Researcher: The binder covers a patch made mostly of loops on a MarR family transcriptional regulator from Methanomicrobiales.

The target sequence, possibly one domain of the protein, is MYDLVSFVGRGGVRRRVIKGLIKPNSPTDLAKQLDIERSTVSRVILELAEKGLVECLTPDSRMGRYYRTTEIGRKVIDVIEGKGE

The starting design, a helical minibinder of 92 residues, is DVMADIRELIVSILILIPKEDKDDIEDVLGKYHEQFVDLSDKGDYKGIRKLFEDFKKEVKSLLKGVKDEKARKKLLKALDKWAKEVEKALSQ

The two are predicted to dock like this:
């Protein structure tokens, strides 16, 4: 838990990406929404997925890959943002 | 956000759709998704409302043809749930 909080908290892009996936989203749409290069967003999503903080919902779809922040990822966001409620 | 609700609907269908029905549903979802994005970029929410009615009808027709009864029921329930959320978002 604390390792994951530190990992996300140190990176501004990591924080923006994990929050942008609380509801399902694609790398293309998320990159547009954040005004960040798609390749950068895709790399960060894969890093977050490796840590179990986001998950791919549609690995085999021709519509592309949609991701969502996991329960653990949401808890990490809550800690970073100081939510206690 | 209406587009977030449309994404929820699309993803719910993609997760639940049986392999044998996947190509047909993906063709429809992809076609409409492109149009929703274009209208959203223009801020044309009346256009989104009109397009969503057509989308809902076409998707429902395909889902009723799903042979797997358990999957078909879950898919129709997901469509109903998220259509209500989209319609609520369009009313704001």
């Amino acid at each position: 838990m604390y390792d994951l909080v530190s990992f996300v908290g140190r990176g501004g892009v990591r924080r923006r990406v994990i929050k942008g996936l609380i509801k399902p989203n694609s790398p293309t749409d998320l990159a547009k929404q954040l005004d960040i290069e798609r390749s950068t967003v895709s790399r960060v999503i894969l890093e977050l997925a490796e840590k179990g903080l986001v998950e791919c919902l549609t690995p085999d779809s021709r519509m592309g890959r949609y991701y969502r922040t996991t329960e653990i990822g949401r808890k990490v966001i809550d800690v970073i943002e100081g939510k206690g409620e | 956000d209406v587009m977030a609700d449309i994404r929820e609907l699309i993803v719910s269908i993609l997760i639940l759709i049986p392999k044998e029905d996947k190509d047909d549903i993906e063709d429809v979802l992809g076609k409409y998704h492109e149009q929703f994005v274009d209208l959203s970029d223009k801020g044309d929410y009346k256009g989104i409302r009109k397009l969503f009615e057509d989308f809902k009808k076409e998707v429902k027709s395909l889902l009723k043809g799903v042979k797997d009864e358990k999957a078909r029921k879950k898919l129709l329930k997901a469509l109903d749930k998220w259509a209500k959320e989209v319609e609520k978002a369009l009313s704001q």

Modeller: Every structure and binding outcome here is predicted, and none is measured.

Researcher: The first mutant of the binder has A to S at position 4, H to Y at 33 and G to K at 65. Of these, only H33 holds a steady contact, with target M63. What happens?

Modeller: Predicted affinity rises, so this becomes the reference, the design that later substitutions build on. Y33, on helix 2, keeps target M63 and hydrogen-bonds to target D29. S4 grazes target K23, and K65 makes no contact. Tyrosine's longer reach may explain the gain, though it is not isolated.

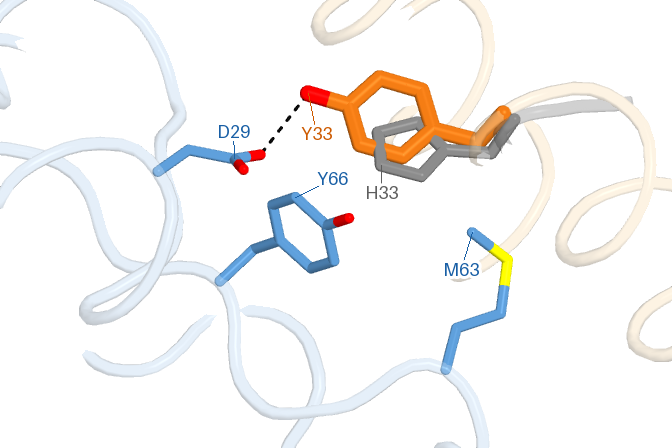
H to Y at position 33, with the old side chain gray, the new one orange, and target D29, M63 and Y66 blue. Here and below, any dashes link polar atoms that lie close in one sampled model; only those that persist from model to model count as bonds in the text.

Researcher: What about E to W at position 8, L to F at 39, F to L at 52 and W to R at 82? Only E8, on helix 1, touches the target, at P24.

Modeller: The calculation favors it, and all four join the reference. W8 lies against target K23, P24 and R68, while the other three make no contact. Binder R7 gains a salt bridge to target D29. A broad ring plausibly suits proline and the long stems of basic side chains.

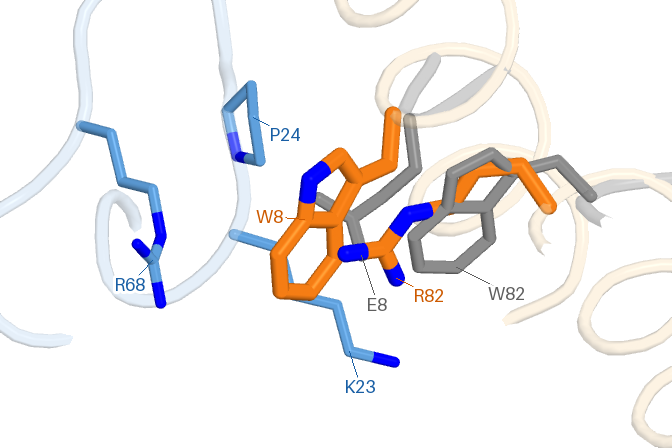
E to W at position 8 and W to R at 82, with target K23, P24 and R68.

Researcher: Next are S to Y at position 4, V to F at 11, L to H at 14 and L to W at 29. V11 rests on target P24, L57 and Y66, and L14 on target T58 and M63. The others make glancing contacts.

Modeller: Predicted affinity falls sharply. The binder shifts, F11 leaves target P24 and L57, H14 leaves target T58, and R7 loses target N25. The larger side chains probably do not fit the original seating.

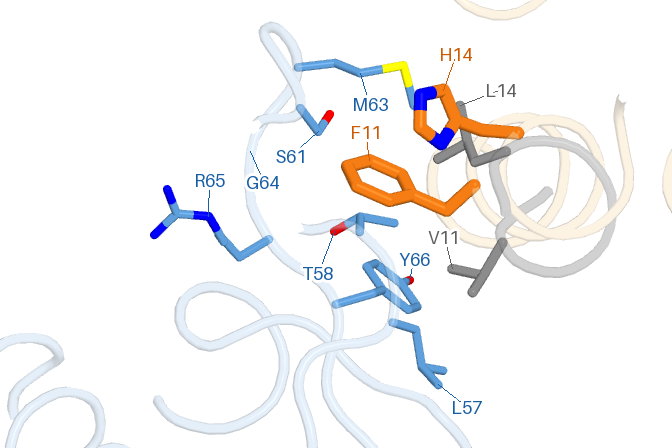
V to F at position 11 and L to H at 14, with target L57, T58, M63 and Y66.

Researcher: And R to F at position 7, E to D at 26, D to V at 27 and D to T at 41? R7 contacts target N25, D29 and Y66. E26 and D27 pair with target R62, and D41 with target K32.

Modeller: This is strongly disfavored by the calculation, which finds no reliable placement. Disturbing several salt bridges together is a likely cause.

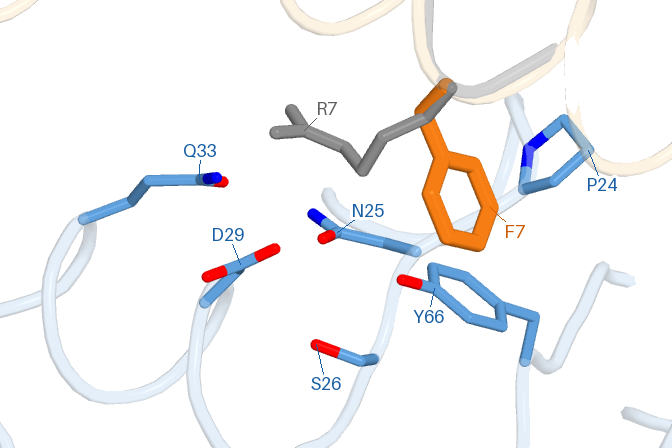
R to F at position 7, overlaid on the reference pose, with target N25, D29 and Y66.

Researcher: Consider S to T at position 4, R to Q at 7, L to F at 29 and Y to L at 33. R7 and Y33 both bond to target D29, while S4 and L29 only skim the surface.

Modeller: Predicted affinity falls steeply, leaving the pose uncertain. Glutamine lacks the charge and leucine the hydroxyl, so the hold on target D29 probably suffers.

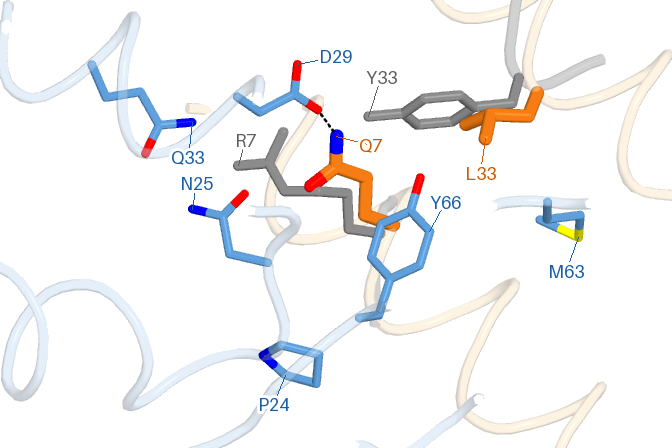
R to Q at position 7 and Y to L at 33, with target N25, D29 and M63.

Researcher: What of D to E at position 5, I to F at 10, G to E at 30 and Y to H at 33? D5 pairs with target K23. The rest touch target M63, G30 only faintly.

Modeller: The calculation heavily disfavors it. E5 and F10 keep their partners and E30 gains a salt bridge to target R62, but H33 loses target D29 and V11 loses target P24. Those losses may outweigh the new pairing.

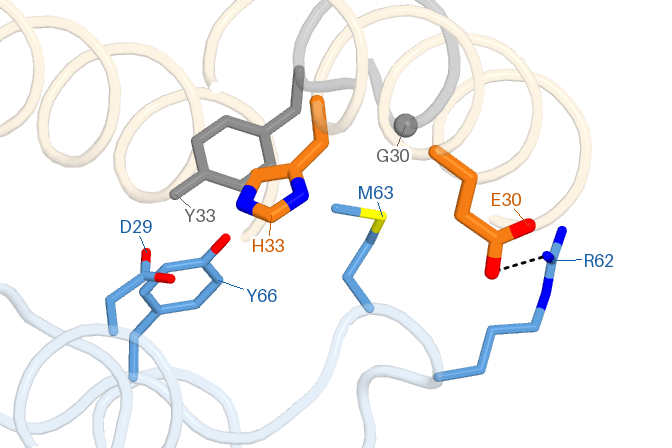
Y to H at position 33 and G to E at 30, with target D29, R62 and M63.

Researcher: How about D to W at position 23 and E to M at 26? Both acids pair with target R62, and E26 also hydrogen-bonds to target S61.

Modeller: There is a large fall in predicted affinity, and no dependable pose. Neither replacement offers the negative charge that this arginine appears to need.

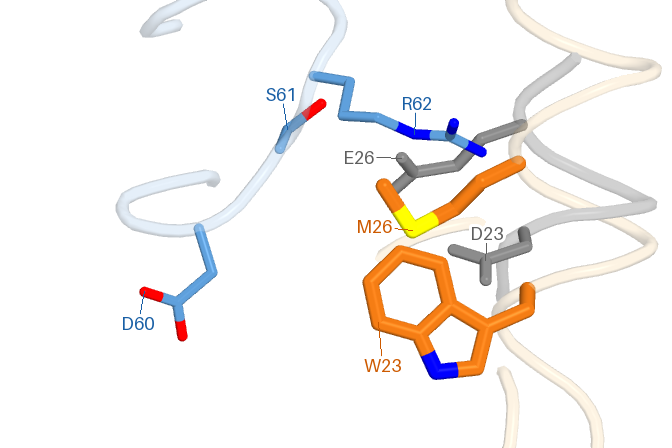
E to M at position 26 and D to W at 23, with target D60, S61 and R62.

Researcher: Then I to R at position 10 and V to I at 11? I10 sits on target M63, and V11 on target P24, L57 and Y66.

Modeller: The pair is strongly disfavored by the calculation. R10 adds a hydrogen bond to target Y66 and I11 reaches target T58, yet R7 loses target N25 and D29. A second arginine one helical turn away may displace it.

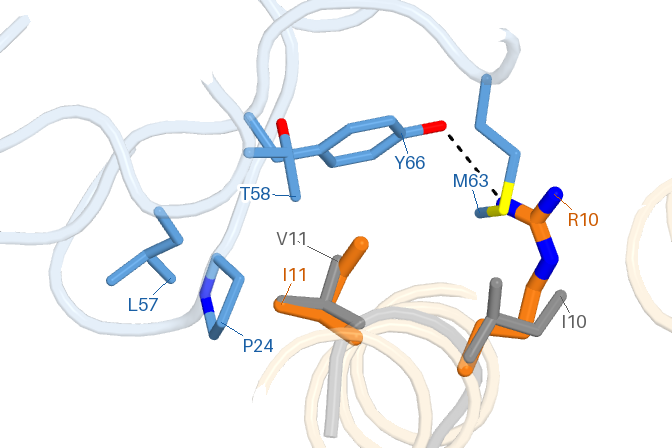
V to I at position 11 and I to R at 10, with target T58, M63 and Y66.

Researcher: Take K to H at position 22, D to W at 27, G to Y at 30 and Y to M at 33. K22 and G30 make faint contacts, D27 pairs with target R62, and Y33 spans target D29 and M63.

Modeller: Predicted affinity falls. Y30 and M33 lean on target M63, but H22 and W27 hold nothing, and position 33 loses its hydrogen bond. Extra packing seems not to repay the lost polar contacts.

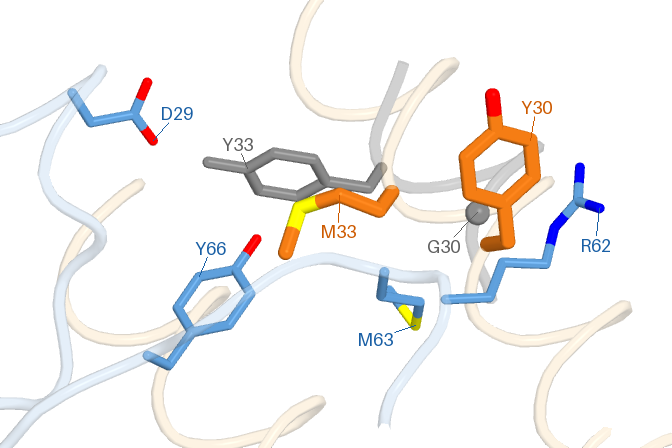
Y to M at position 33 and G to Y at 30, with target D29, R62 and M63.

Researcher: What follows from R to E at position 7 and E to I at 26? The originals form salt bridges with target D29 and R62, respectively.

Modeller: The calculation disfavors this by a wide margin and cannot settle the binder. E7 would probably repel target D29, while I26 cannot pair with arginine.

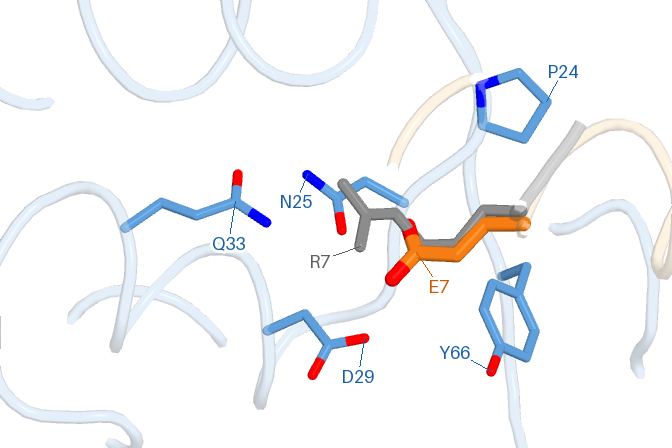
R to E at position 7, overlaid on the reference pose, with target N25, D29 and Y66.

Researcher: And R to A at position 7 with Y to S at 33, the partners of target D29?

Modeller: Predicted affinity falls a long way, with no trustworthy pose. Both replacements are probably too short to reach that aspartate or pack nearby.

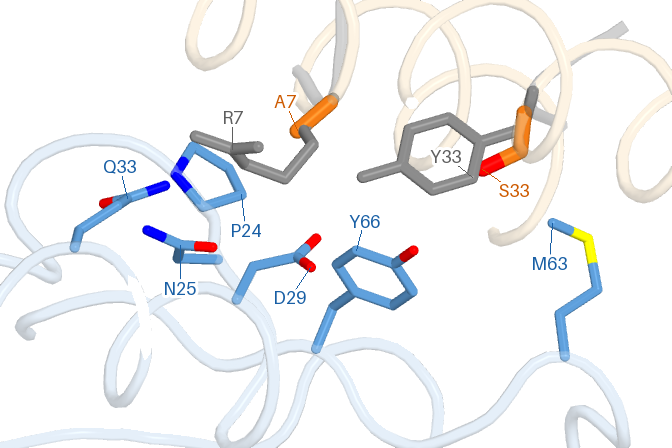
R to A at position 7 and Y to S at 33, with target D29, M63 and Y66.

Researcher: Now I to L at position 15, K to A at 22, and D to E at both 23 and 27. I15 touches target L57, K22 brushes target D60 and R62, and both aspartates pair with that arginine.

Modeller: It is heavily disfavored by the calculation. L15 and E23 keep their partners, but position 23 loses its backbone hydrogen bond, A22 and E27 make no contact, and E26 loses its bond to target S61. Side-chain length may matter here alongside charge.

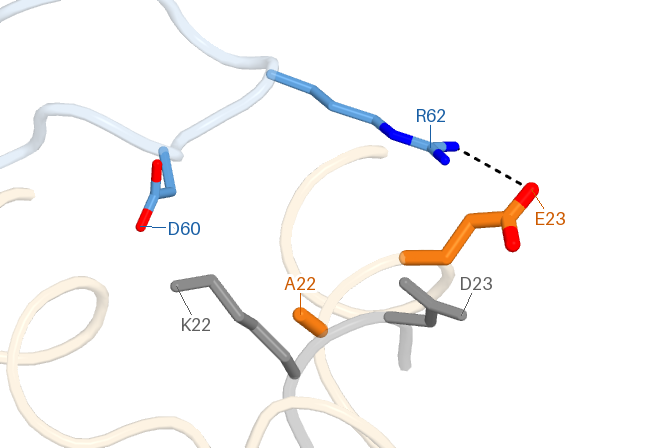
D to E at position 23 and K to A at 22, with target D60 and R62.

Researcher: What about S to D at position 4, V to F at 11, D to N at 23 and E to L at 26? S4 grazes target K23, V11 meets target P24, L57 and Y66, and the acids hold target R62.

Modeller: Predicted affinity falls greatly. The binder moves, and although F11 keeps its neighbours, D4 and N23 lack partners and L26 rests on target P59 and S61. Losing the acidic anchors may let it slide.

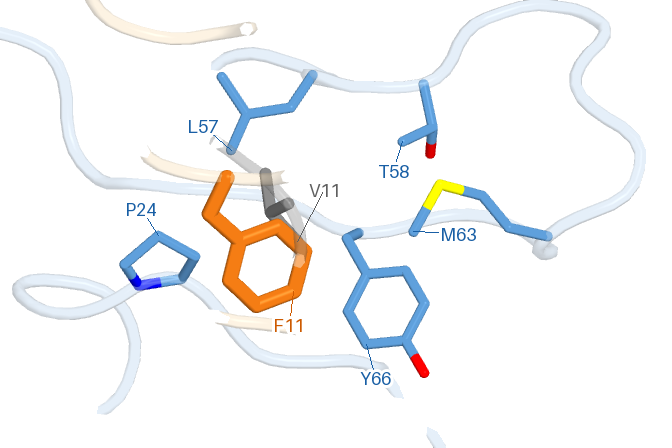
V to F at position 11, with target P24, L57 and Y66.

Researcher: Next come V to N at position 37 and L to F at 79, on helices 2 and 4. Neither original steadily touches the target.

Modeller: This mutant is favored by the calculation and becomes the reference. Neither new residue makes contact, though binder K22 gains a hydrogen bond to the backbone of target D60. The contacts do not explain how these substitutions help.

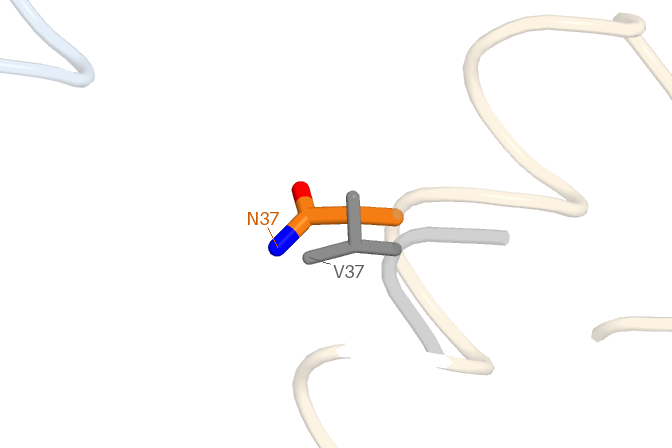
V to N at position 37, with no target residue near enough to draw.

Researcher: And Y to H at position 33 with L to I at 75? Y33 contacts target D29 and M63, while L75 has no target partner.

Modeller: Predicted affinity falls far below the reference. H33 bonds to target D29 and Y66 but leaves target M63, and binder D5 and W8 lose target K23. A hydrogen bond alone seems insufficient at 33, although I75 could share responsibility.

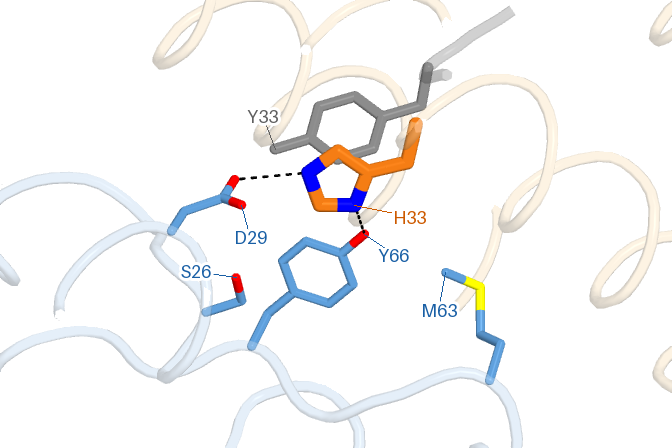
Y to H at position 33, with target D29, M63 and Y66.

Researcher: Consider M to F at position 3, W to P at 8 and D to E at 27. M3 makes no contact, W8 covers target K23, P24 and R68, and D27 pairs with target R62.

Modeller: The calculation strongly disfavors it, and no clear pose emerges. Proline removes the aromatic surface and may distort helix 1.

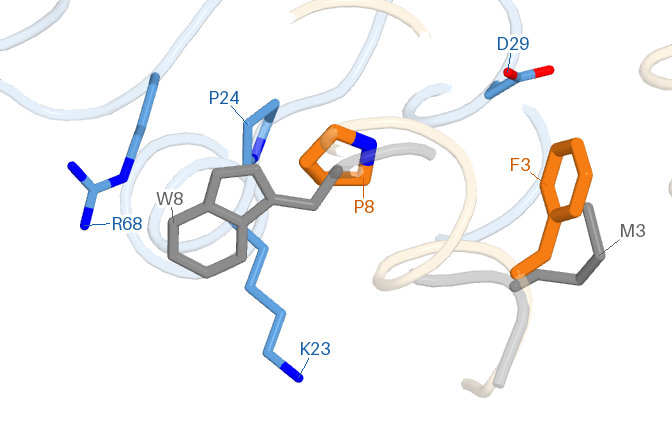
W to P at position 8 and M to F at 3, overlaid on the reference pose, with target K23, P24 and R68.

Researcher: How about W to E at position 8, I to A at 10 and K to E at 77? W8 covers that same patch, I10 meets target M63, and K77 makes no contact.

Modeller: The fall in predicted affinity is large. E8 retains target K23 and P24 but not R68, A10 scarcely reaches target M63, and E77 has no partner. Reduced nonpolar packing is a plausible reason.

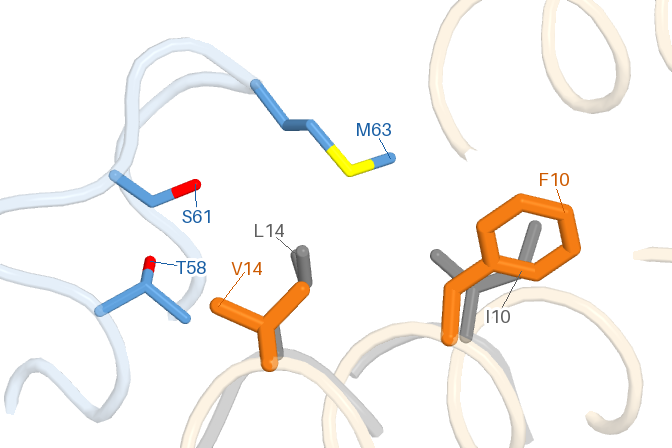
I to F at position 10 and L to V at 14, with target T58, S61 and M63.

Researcher: Before that mutant in the series comes I to F at position 10 with L to V at 14, from the same reference. Both originals touch target M63, and L14 also meets target T58. How does it fare?

Modeller: It is strongly disfavored by the calculation. F10 stays on target M63, but V14 keeps only target T58, and E26 loses its salt bridge to target R62. Valine may be too short to cover the methionine, much like A10 in the mutant carrying E8.

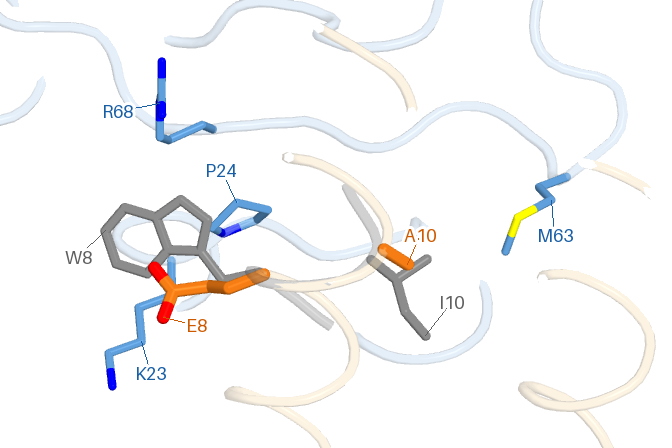
W to E at position 8 and I to A at 10, with target K23, P24, M63 and R68.

Researcher: And R to E at position 7, I to F at 15 and K to Y at 22? R7 holds target N25, D29 and Y66, I15 touches target L57, and K22 bonds to target D60.

Modeller: Predicted affinity falls sharply, and the placement is unreliable. Reversing the charge beside target D29 is again a likely contributor.

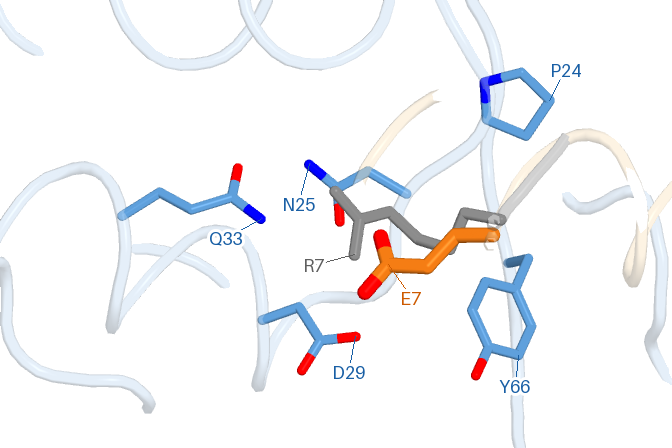
R to E at position 7, overlaid on the reference pose, with target N25, D29 and Y66.

Researcher: Which design comes out best overall?

Modeller: The reference carrying S4, W8, Y33, N37, F39, L52, K65, F79 and R82, which the calculation favors greatly over the start.

Its sequence is DVMSDIRWLIVSILILIPKEDKDDIEDVLGKYYEQFNDFSDKGDYKGIRKLLEDFKKEVKSLLKKVKDEKARKKLLKAFDKRAKEVEKALSQ

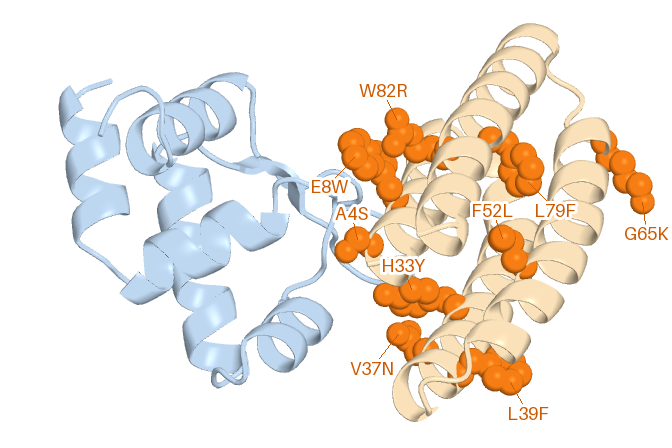
The final complex, with the target pale blue, the binder pale orange, and side chains that differ from the start as orange spheres.

Researcher: What does this target want from a binder?

Modeller: The substitutions come in groups, so individual roles are inferred. On helix 1, the predictions favor arginine at 7 for target N25 and D29, and a broad aromatic at 8 for target K23, P24 and R68. Aliphatic I10, V11, L14 and I15 cover target P24, L57, T58, M63 and Y66.

On helix 2, they favor tyrosine at 33, spanning target D29 and M63, and the acids D23, E26 and D27, at those lengths, around target R62. Binder D5, K22 and D41 add polar contacts with target K23, D60 and K32, respectively.

The predictions disfavor mutants that replace R7 or Y33, remove or resize those acids, put proline at 8, enlarge 10 or 11, or shorten 10 or 14, even when new contacts appear.